The target here was the antitoxin PezA from Eubacteriales, the antitoxin half of a bacterial toxin–antitoxin pair; the stretch used may be one domain of it. The binder was an antibody Fv, a VH and a VL, and residues are numbered sequentially along each chain shown.

Target: MILGERIKLLRKTLNLSQSEFGKKLGITESAVCSYENNRRIPSEQVIMAICREFNVNRPWLMDDEKNDMFLPEPIGILDELIVQYNLNDTEMEILKNYLALSITEREEFIKTLKKIF

Starting design, VH and VL: VH: QVQLVQSGAEVKKPGASVKVSCRASGYDFTKHYISWVRQAPGQGLEWMGWISPKSDKTDYSQKLQGRVTMTTDTSTNTVYMELRTLQSDDTAVYYCARFGLYYYYYYGSNGFDVWGQGTTVTVSS VL: DVVMTQSPLSLPVTLGQPASISCRSSQSLEDDFGNNYVNWFQQGPGQSPRRLIYKASNRDSGVPDRFSGSGSGTDFTLKISRVEAEDVGVYYCMQFFEMPFTFGGGTKVEIK

Predicted starting complex, target first:
Amino acid sequence: MILGERIKLLRKTLNLSQSEFGKKLGITESAVCSYENNRRIPSEQVIMAICREFNVNRPWLMDDEKNDMFLPEPIGILDELIVQYNLNDTEMEILKNYLALSITEREEFIKTLKKIF
Amino acid sequence: QVQLVQSGAEVKKPGASVKVSCRASGYDFTKHYISWVRQAPGQGLEWMGWISPKSDKTDYSQKLQGRVTMTTDTSTNTVYMELRTLQSDDTAVYYCARFGLYYYYYYGSNGFDVWGQGTTVTVSS
Amino acid sequence: DVVMTQSPLSLPVTLGQPASISCRSSQSLEDDFGNNYVNWFQQGPGQSPRRLIYKASNRDSGVPDRFSGSGSGTDFTLKISRVEAEDVGVYYCMQFFEMPFTFGGGTKVEIK
Repeated sequence: MILGERIKLLRKTLNLSQSEFGKKLGITESAVCSYENNRRIPSEQVIMAICREFNVNRPWLMDDEKNDMFLPEPIGILDELIVQYNLNDTEMEILKNYLALSITEREEFIKTLKKIF
Repeated sequence: QVQLVQSGAEVKKPGASVKVSCRASGYDFTKHYISWVRQAPGQGLEWMGWISPKSDKTDYSQKLQGRVTMTTDTSTNTVYMELRTLQSDDTAVYYCARFGLYYYYYYGSNGFDVWGQGTTVTVSS
Repeated sequence: DVVMTQSPLSLPVTLGQPASISCRSSQSLEDDFGNNYVNWFQQGPGQSPRRLIYKASNRDSGVPDRFSGSGSGTDFTLKISRVEAEDVGVYYCMQFFEMPFTFGGGTKVEIK
């Protein structure tokens, strides 16, 4: 799939120059120009950077005008895990609470868990 | 299994047109570009262009611009390549090849992971 | 257009011996993240091309581990550690860094 027209539409919607867009993504202005003009195909790293930096709906970018350009809320790492592994509400709450513990608290929790097994 | 199956060999006279088909199976046809690559007898490979089955958007090599047209039929998962105003140096084996794309749930390799069997087009007076 | 220059054009090899094929591009094929946009294909007699290596060094599934790719920037190499009879054919490098995609001229590997 040639992404250049969608990347250009995104950049224009964000009201960014090619230079400003590239700077936010860690790529050169020349690279942005090449992607937009369909001279180069963006790597997975570029696509991920676009989606993360600008809260872009990856299906819109890669696939179809029928999706919204932007996600309704910024993607966090916990949200990515929920989607990727299809976590239920209980699993999400467990993970959220575990990660909220300090390093010491996690060590104590694991120590306690090991006593049972 | 992923397959690309092409139409049979063609013999044409200079000035005629040829239309080669490439039928895809074993994957979501709309999620991969199809390229055409040709190989003249005893020669190397030449990229001709590609088409997105999703959008029908095409890009053609500058050498062939104006003579080549690529189309799709999503009801039959088929790509067509038409080359017009044939000359003797268009004699070649014509391959369709799937371009591996990144998709939201799929991390494929890039660049012509599946090829058709080839279609021999002979242009002779 | 990016020019891909392969060497040698013909490579006669004794069975069981190594083979090395060079591919050089007219410009860097490396992106801002260190990806190198070169694939290697093998074409046996009367057959369609088969991809061996993608993005310079990644071996495709089902490709024997005697095949390896290396290189970056403008210089790329395909190596066969021990040539077998089934390895006879023409090998092509291809760049897909910039359109139009272009192939090297090919290297014919044959058994002495």

The structures were modelled, and every statement about binding is likewise a computed prediction with no measured affinity behind it.

In the starting model, both chains closed around a loop of the target running from N38 to S43, with helix residues on either side. On the VH, W50 and F99 packed against the target's I41, K54 formed a salt bridge with its D63, and Y103 hydrogen-bonded to that same aspartate. Y104 lay against the target's R58 and P59, while Y102 and Y107 rested on its E44. On the VL, F33 sat among the target's I27, Q45 and V46, with D32 also on I27 and N35 hydrogen-bonded to Q45. F97 covered the target's R40, E98 paired with its R39, M99 made a backbone-to-backbone hydrogen bond to R39, and F101 reached I41. Each round below changed the best design so far and was compared with it.

Round 1 was N35R in CDR-L1 of the VL. The asparagine, a small neutral side chain, hydrogen-bonded to the target's Q45. Due to N35R, the interaction was predicted to be badly undermined, and the change was dropped. The model gave no pose for R35 that could be trusted, so its new contacts can't be read. A likely reason is that arginine, much longer and positively charged, was a poor replacement for a compact amide beside a neutral glutamine.

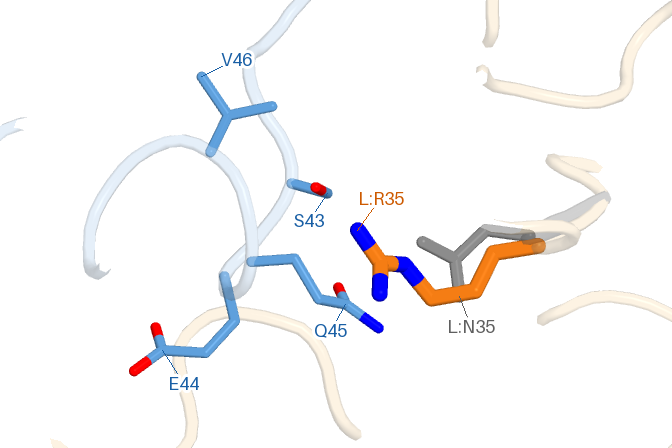
Close-up of VL N35R, laid onto the earlier design's pose, with the old side chain in gray, the new one in orange and the target's S43, E44, Q45 and V46 in blue. Throughout, dashed lines are the polar contacts of just the one model drawn; a bond that most other predictions lack is treated as absent in the text.

Round 2 was Y37W, also in CDR-L1. The tyrosine made only glancing contact with the target's S43. Owing to Y37W, the complex was predicted to strengthen, and W37 was carried forward. The tryptophan packed on the target's I41 as well as S43, probably because its larger aromatic surface could cover more of the loop. The VH contacts also rearranged: W50 now packed on the target's M1, S55 hydrogen-bonded to its D63 and D59 to the backbone of M1, while the K54 salt bridge and the packing of Y103 on D63 were lost.

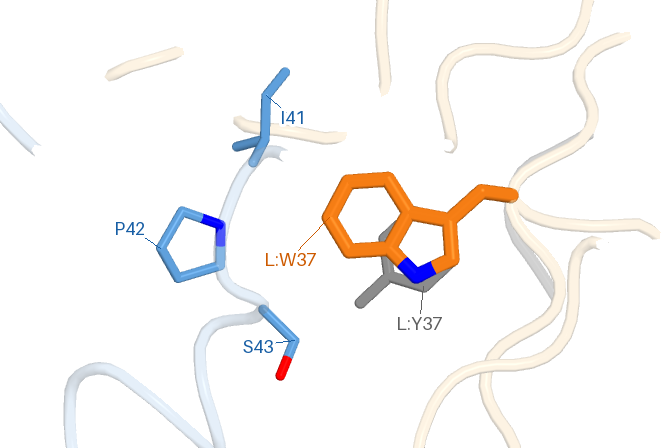
Close-up of VL Y37W, with the old binder laid onto the new pose and the target's I41, P42 and S43 drawn.

Round 3 was F33K, again in CDR-L1. The phenylalanine packed on the target's I27, Q45 and V46. With F33K in place, predicted binding fell sharply, and F33 was kept. No reliable pose came back for the lysine. The swap put a charged side chain where an aromatic one had been resting on isoleucine and valine, which plausibly cost hydrophobic contact.

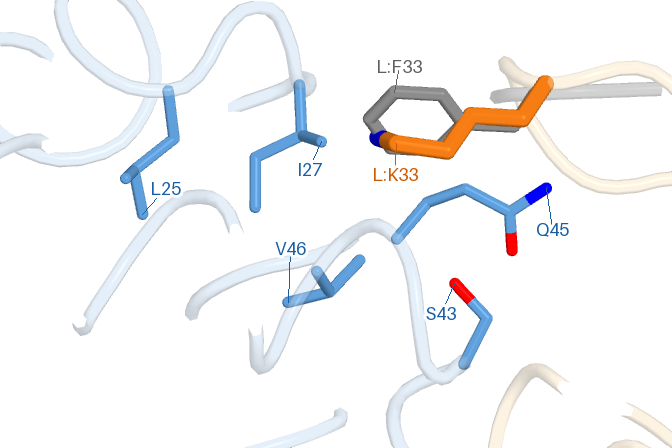
Close-up of VL F33K, laid onto the earlier design's pose, with the target's L25, I27, S43, Q45 and V46 drawn.

Round 4 was F97W in CDR-L3 of the VL. The phenylalanine lay against the target's R40. The F97W variant was a drop; it was predicted to bind the target far worse. Its placement was too uncertain to show what W97 touched. Since both residues are aromatic, the extra size of tryptophan is the more likely problem.

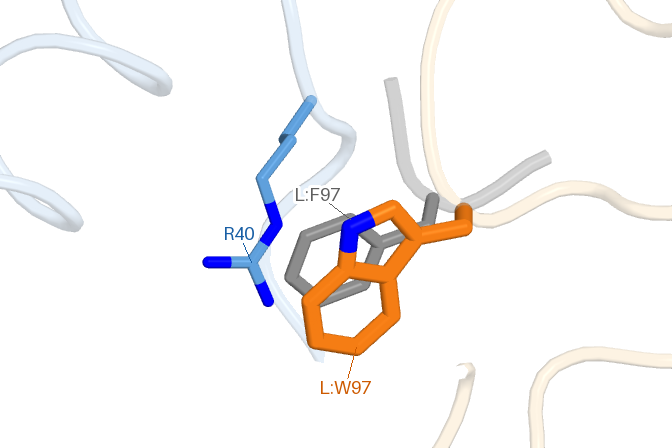
Close-up of VL F97W, with the target's R40 drawn.

Round 5 was E98D, next door in CDR-L3. The glutamate packed on the target's R39. Introducing E98D into the binder lowered its predicted affinity for the target, and E98 stayed. The aspartate instead formed a salt bridge with the target's R40, M99 picked up packing on R39, and VH W50 lost its packing on M1. The charge was unchanged, so the shorter side chain may have been what moved the contact off R39.

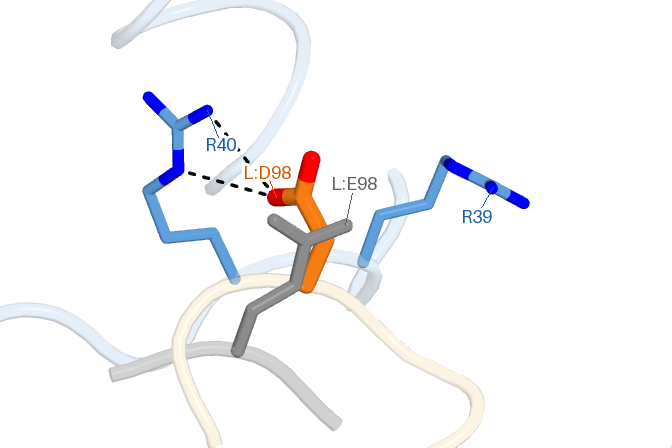
Close-up of VL E98D, with the target's R39 and R40 drawn.

Round 6 combined H32R in CDR-H1, Y105M in CDR-H3 and, on the VL, W37Y. H32 had no steady contact with the target, Y105 packed on its I82 and M92, and W37 covered its I41 and S43. Due to H32R/Y105M/W37Y, the interaction was predicted to be severely undermined, and none of the three was kept. R32 and M105 made no steady contact, and Y37 was back to brushing S43. The pose shifted, with L101 gaining packing on the target's I41 while the VH contacts to M1 and D63 from W50, D59 and S55 disappeared. Round 2 suggests that giving up the tryptophan did some of the harm, but the shares of the other two can't be separated.

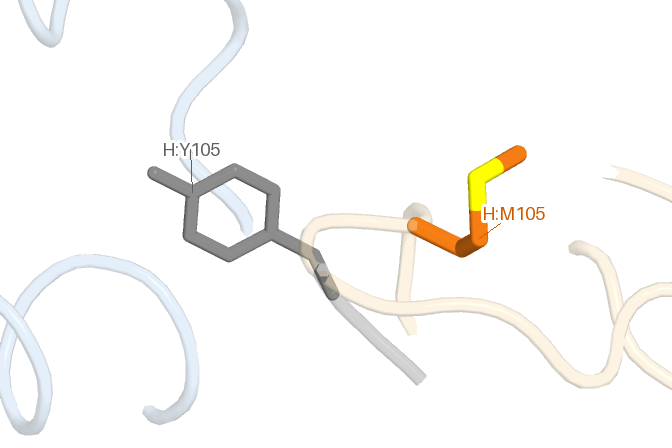
Close-up of VH Y105M, with the old binder laid onto the new pose and no target residue close enough to be drawn.

Round 7 was Y107D in CDR-H3 of the VH. The tyrosine only grazed the target's E44 and N86. Owing to Y107D, the complex was predicted to stay about as it was, and the change was not adopted. D107 had no steady contact. The pose shifted and lost the same three VH contacts to M1 and D63, while Y105 gained packing on E44. Little was resting on the tyrosine ring in this model, which may be why removing it cost so little.

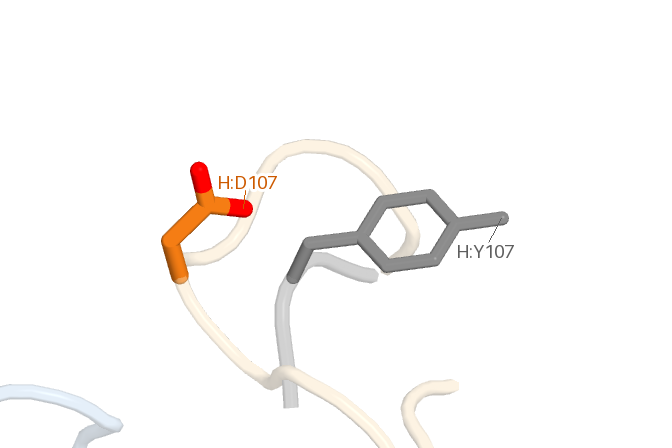
Close-up of VH Y107D, with the old binder laid onto the new pose and no target residue close enough to be drawn.

Round 8 was Y107G at the same position, removing the side chain and the same light touch on the target's E44 and N86. With Y107G in place, predicted binding stayed about level, and Y107 was retained. The glycine still grazed E44, and Y103 lost its packing on the target's M62. As with the aspartate, the likely reason is that the tyrosine had contributed little here.

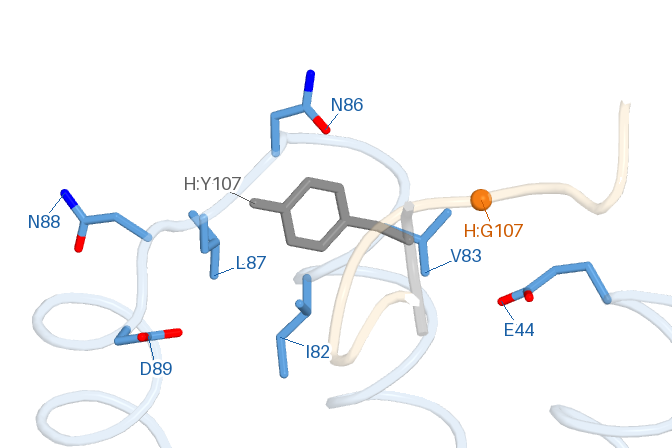
Close-up of VH Y107G, with the target's E44, I82, V83, N86, L87, N88 and D89 drawn.

Round 9 was S55Y in CDR-H2 of the VH. The serine hydrogen-bonded to the target's D63. The S55Y variant was a keeper; it was predicted to bind the target better. Y55 packed on the target's M1 and I2, and hydrogen-bonded to R6 and to the backbone of M1 and D63. The pose shifted, and K54 regained its salt bridge with D63, while W50 and D59 lost their contacts with M1 and VL E98 lost its packing on R39. Tyrosine probably helped by offering both an aromatic face and a hydroxyl, where serine had only the hydroxyl.

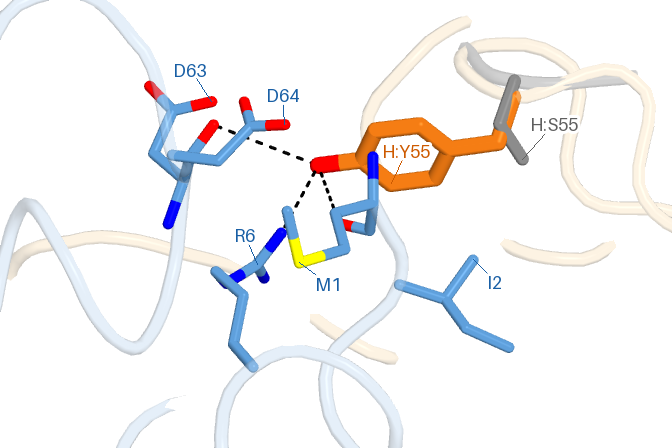
Close-up of VH S55Y, with the old binder laid onto the new pose and the target's M1, I2, R6, D63 and D64 drawn.

Round 10 was V38L in CDR-L1 of the VL, at a position with no steady target contact. Introducing V38L into the binder kept its predicted affinity for the target about the same, and V38 stayed. The leucine made no steady contact either, which fits a modest hydrophobic swap away from the interface.

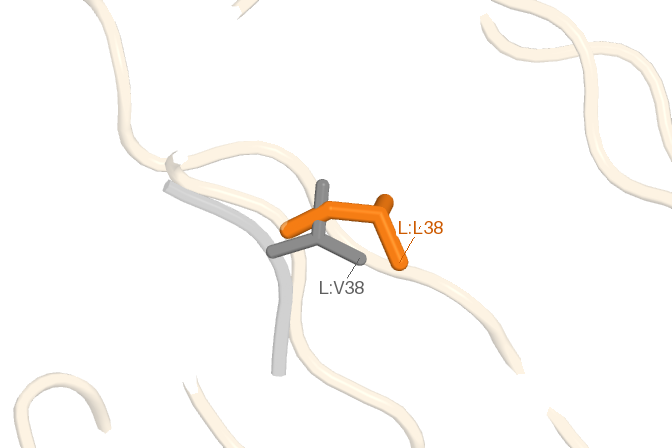
Close-up of VL V38L, with no target residue close enough to be drawn.

Round 11 was Y33Q in CDR-H1 of the VH. The tyrosine just grazed the target's I2. Due to Y33Q, the interaction was predicted to be essentially undisturbed, and the change was not carried forward. Q33 touched nothing steadily, and the backbone hydrogen bond from Y104 to the target's R58 was lost. The tyrosine had little contact to lose, which may explain the level result.

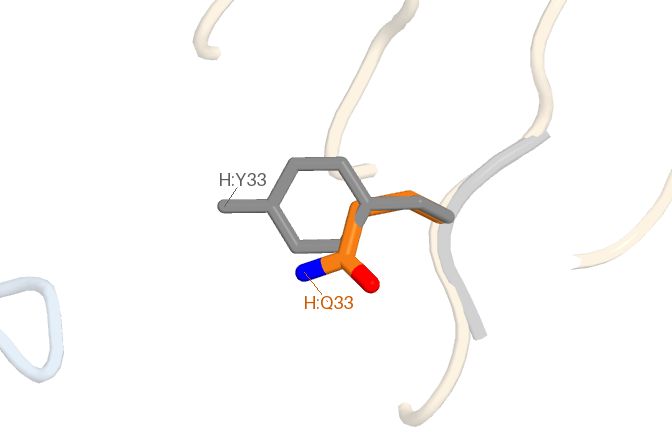
Close-up of VH Y33Q, with the old binder laid onto the new pose and no target residue close enough to be drawn.

Round 12 combined three VH changes: Y33G, K54P and F99I. Y33 grazed the target's I2, K54 held salt bridges with its D63 and D64, and F99 packed on its I41. Owing to Y33G/K54P/F99I, the complex was predicted to weaken greatly, and all three were dropped. None of the new residues made steady contact, and Y55 and Y104 lost contacts too. Proline cannot replace lysine's positive charge beside two aspartates, a plausible part of the loss, but the round doesn't show how much each change cost.

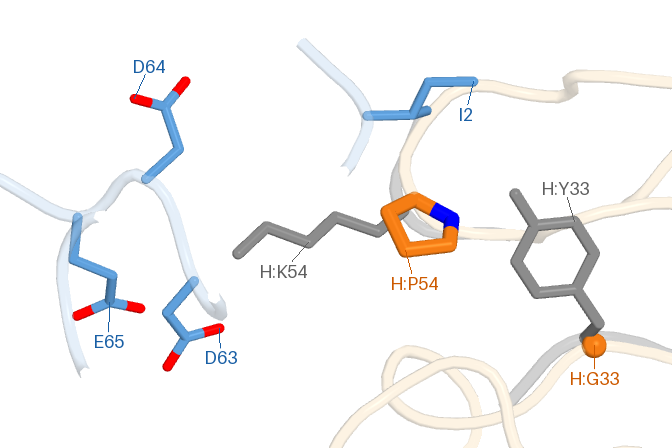
Close-up of VH K54P and Y33G, with the target's I2, D63, D64 and E65 drawn.

Round 13 was S109F in CDR-H3 of the VH. The serine lightly touched the target's I41 and P42. With S109F in place, predicted binding fell, and S109 was kept. F109 had no steady contact, so the added ring brought no visible gain; its bulk may have been hard to accommodate.

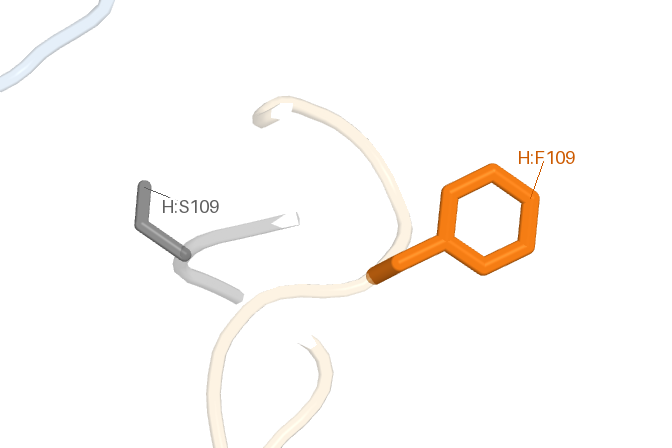
Close-up of VH S109F, with the old binder laid onto the new pose and no target residue close enough to be drawn.

Round 14 combined Y103D, Y105S and G108D, all in CDR-H3 of the VH. Y103 grazed the target's M62, Y105 grazed its R58, and G108 had no steady contact. The Y103D/Y105S/G108D variant was a keeper; it was predicted to bind the target better. None of the three new residues made a steady contact, so the contacts don't explain the gain, and it can't be assigned to any one of them.

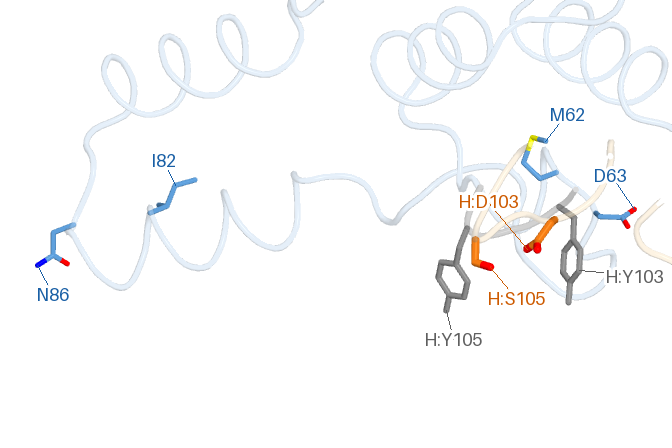
Close-up of VH Y105S and Y103D, with the target's M62, D63, I82 and N86 drawn.

The best design overall was therefore the one from round 14, carrying VL Y37W and VH S55Y/Y103D/Y105S/G108D. It was predicted to bind far better than the starting design.

Best design, VH and VL: VH: QVQLVQSGAEVKKPGASVKVSCRASGYDFTKHYISWVRQAPGQGLEWMGWISPKYDKTDYSQKLQGRVTMTTDTSTNTVYMELRTLQSDDTAVYYCARFGLYDYSYYDSNGFDVWGQGTTVTVSS VL: DVVMTQSPLSLPVTLGQPASISCRSSQSLEDDFGNNWVNWFQQGPGQSPRRLIYKASNRDSGVPDRFSGSGSGTDFTLKISRVEAEDVGVYYCMQFFEMPFTFGGGTKVEIK

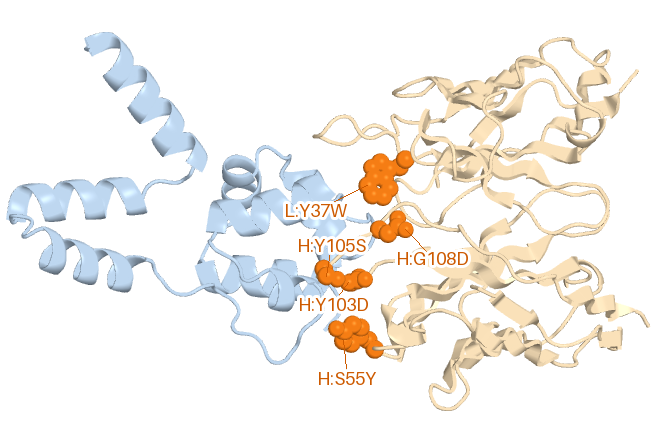
The whole final complex, with the target in pale blue, the binder in pale orange and the side chains that differ from the start as orange spheres.

For this target, the predictions favor a binder that closes around the I41 loop with aromatic side chains and meets the charges beside it. On the VL, position 37 favored tryptophan over tyrosine against I41 and S43, and position 33 favored phenylalanine over lysine beside I27 and V46. Position 97 favored phenylalanine over the larger tryptophan at R40, and position 35 a small neutral asparagine over arginine near Q45. At position 98, glutamate was favored over aspartate, though its contact with R39 later vanished from a design predicted to be better.

On the VH, tyrosine was favored over serine at position 55, where it reached M1, I2 and R6. K54 paired with D63 and F99 packed on I41 in the final model; keeping both looks prudent, although they were only changed together. Position 109 favored serine over phenylalanine. VH 33 tolerated glutamine and VL 38 tolerated leucine. VH 107 tolerated aspartate and glycine when tested, but its tyrosine touched P42, S43, E44, I47 and M62 in the final model, so that freedom may no longer hold. The things to avoid are charge in the VL 33 pocket, extra bulk at VL 97 or VH 109, and loss of the tryptophan at VL 37. The polar changes at VH 103, 105 and 108 are best treated as a set until they are tested one by one.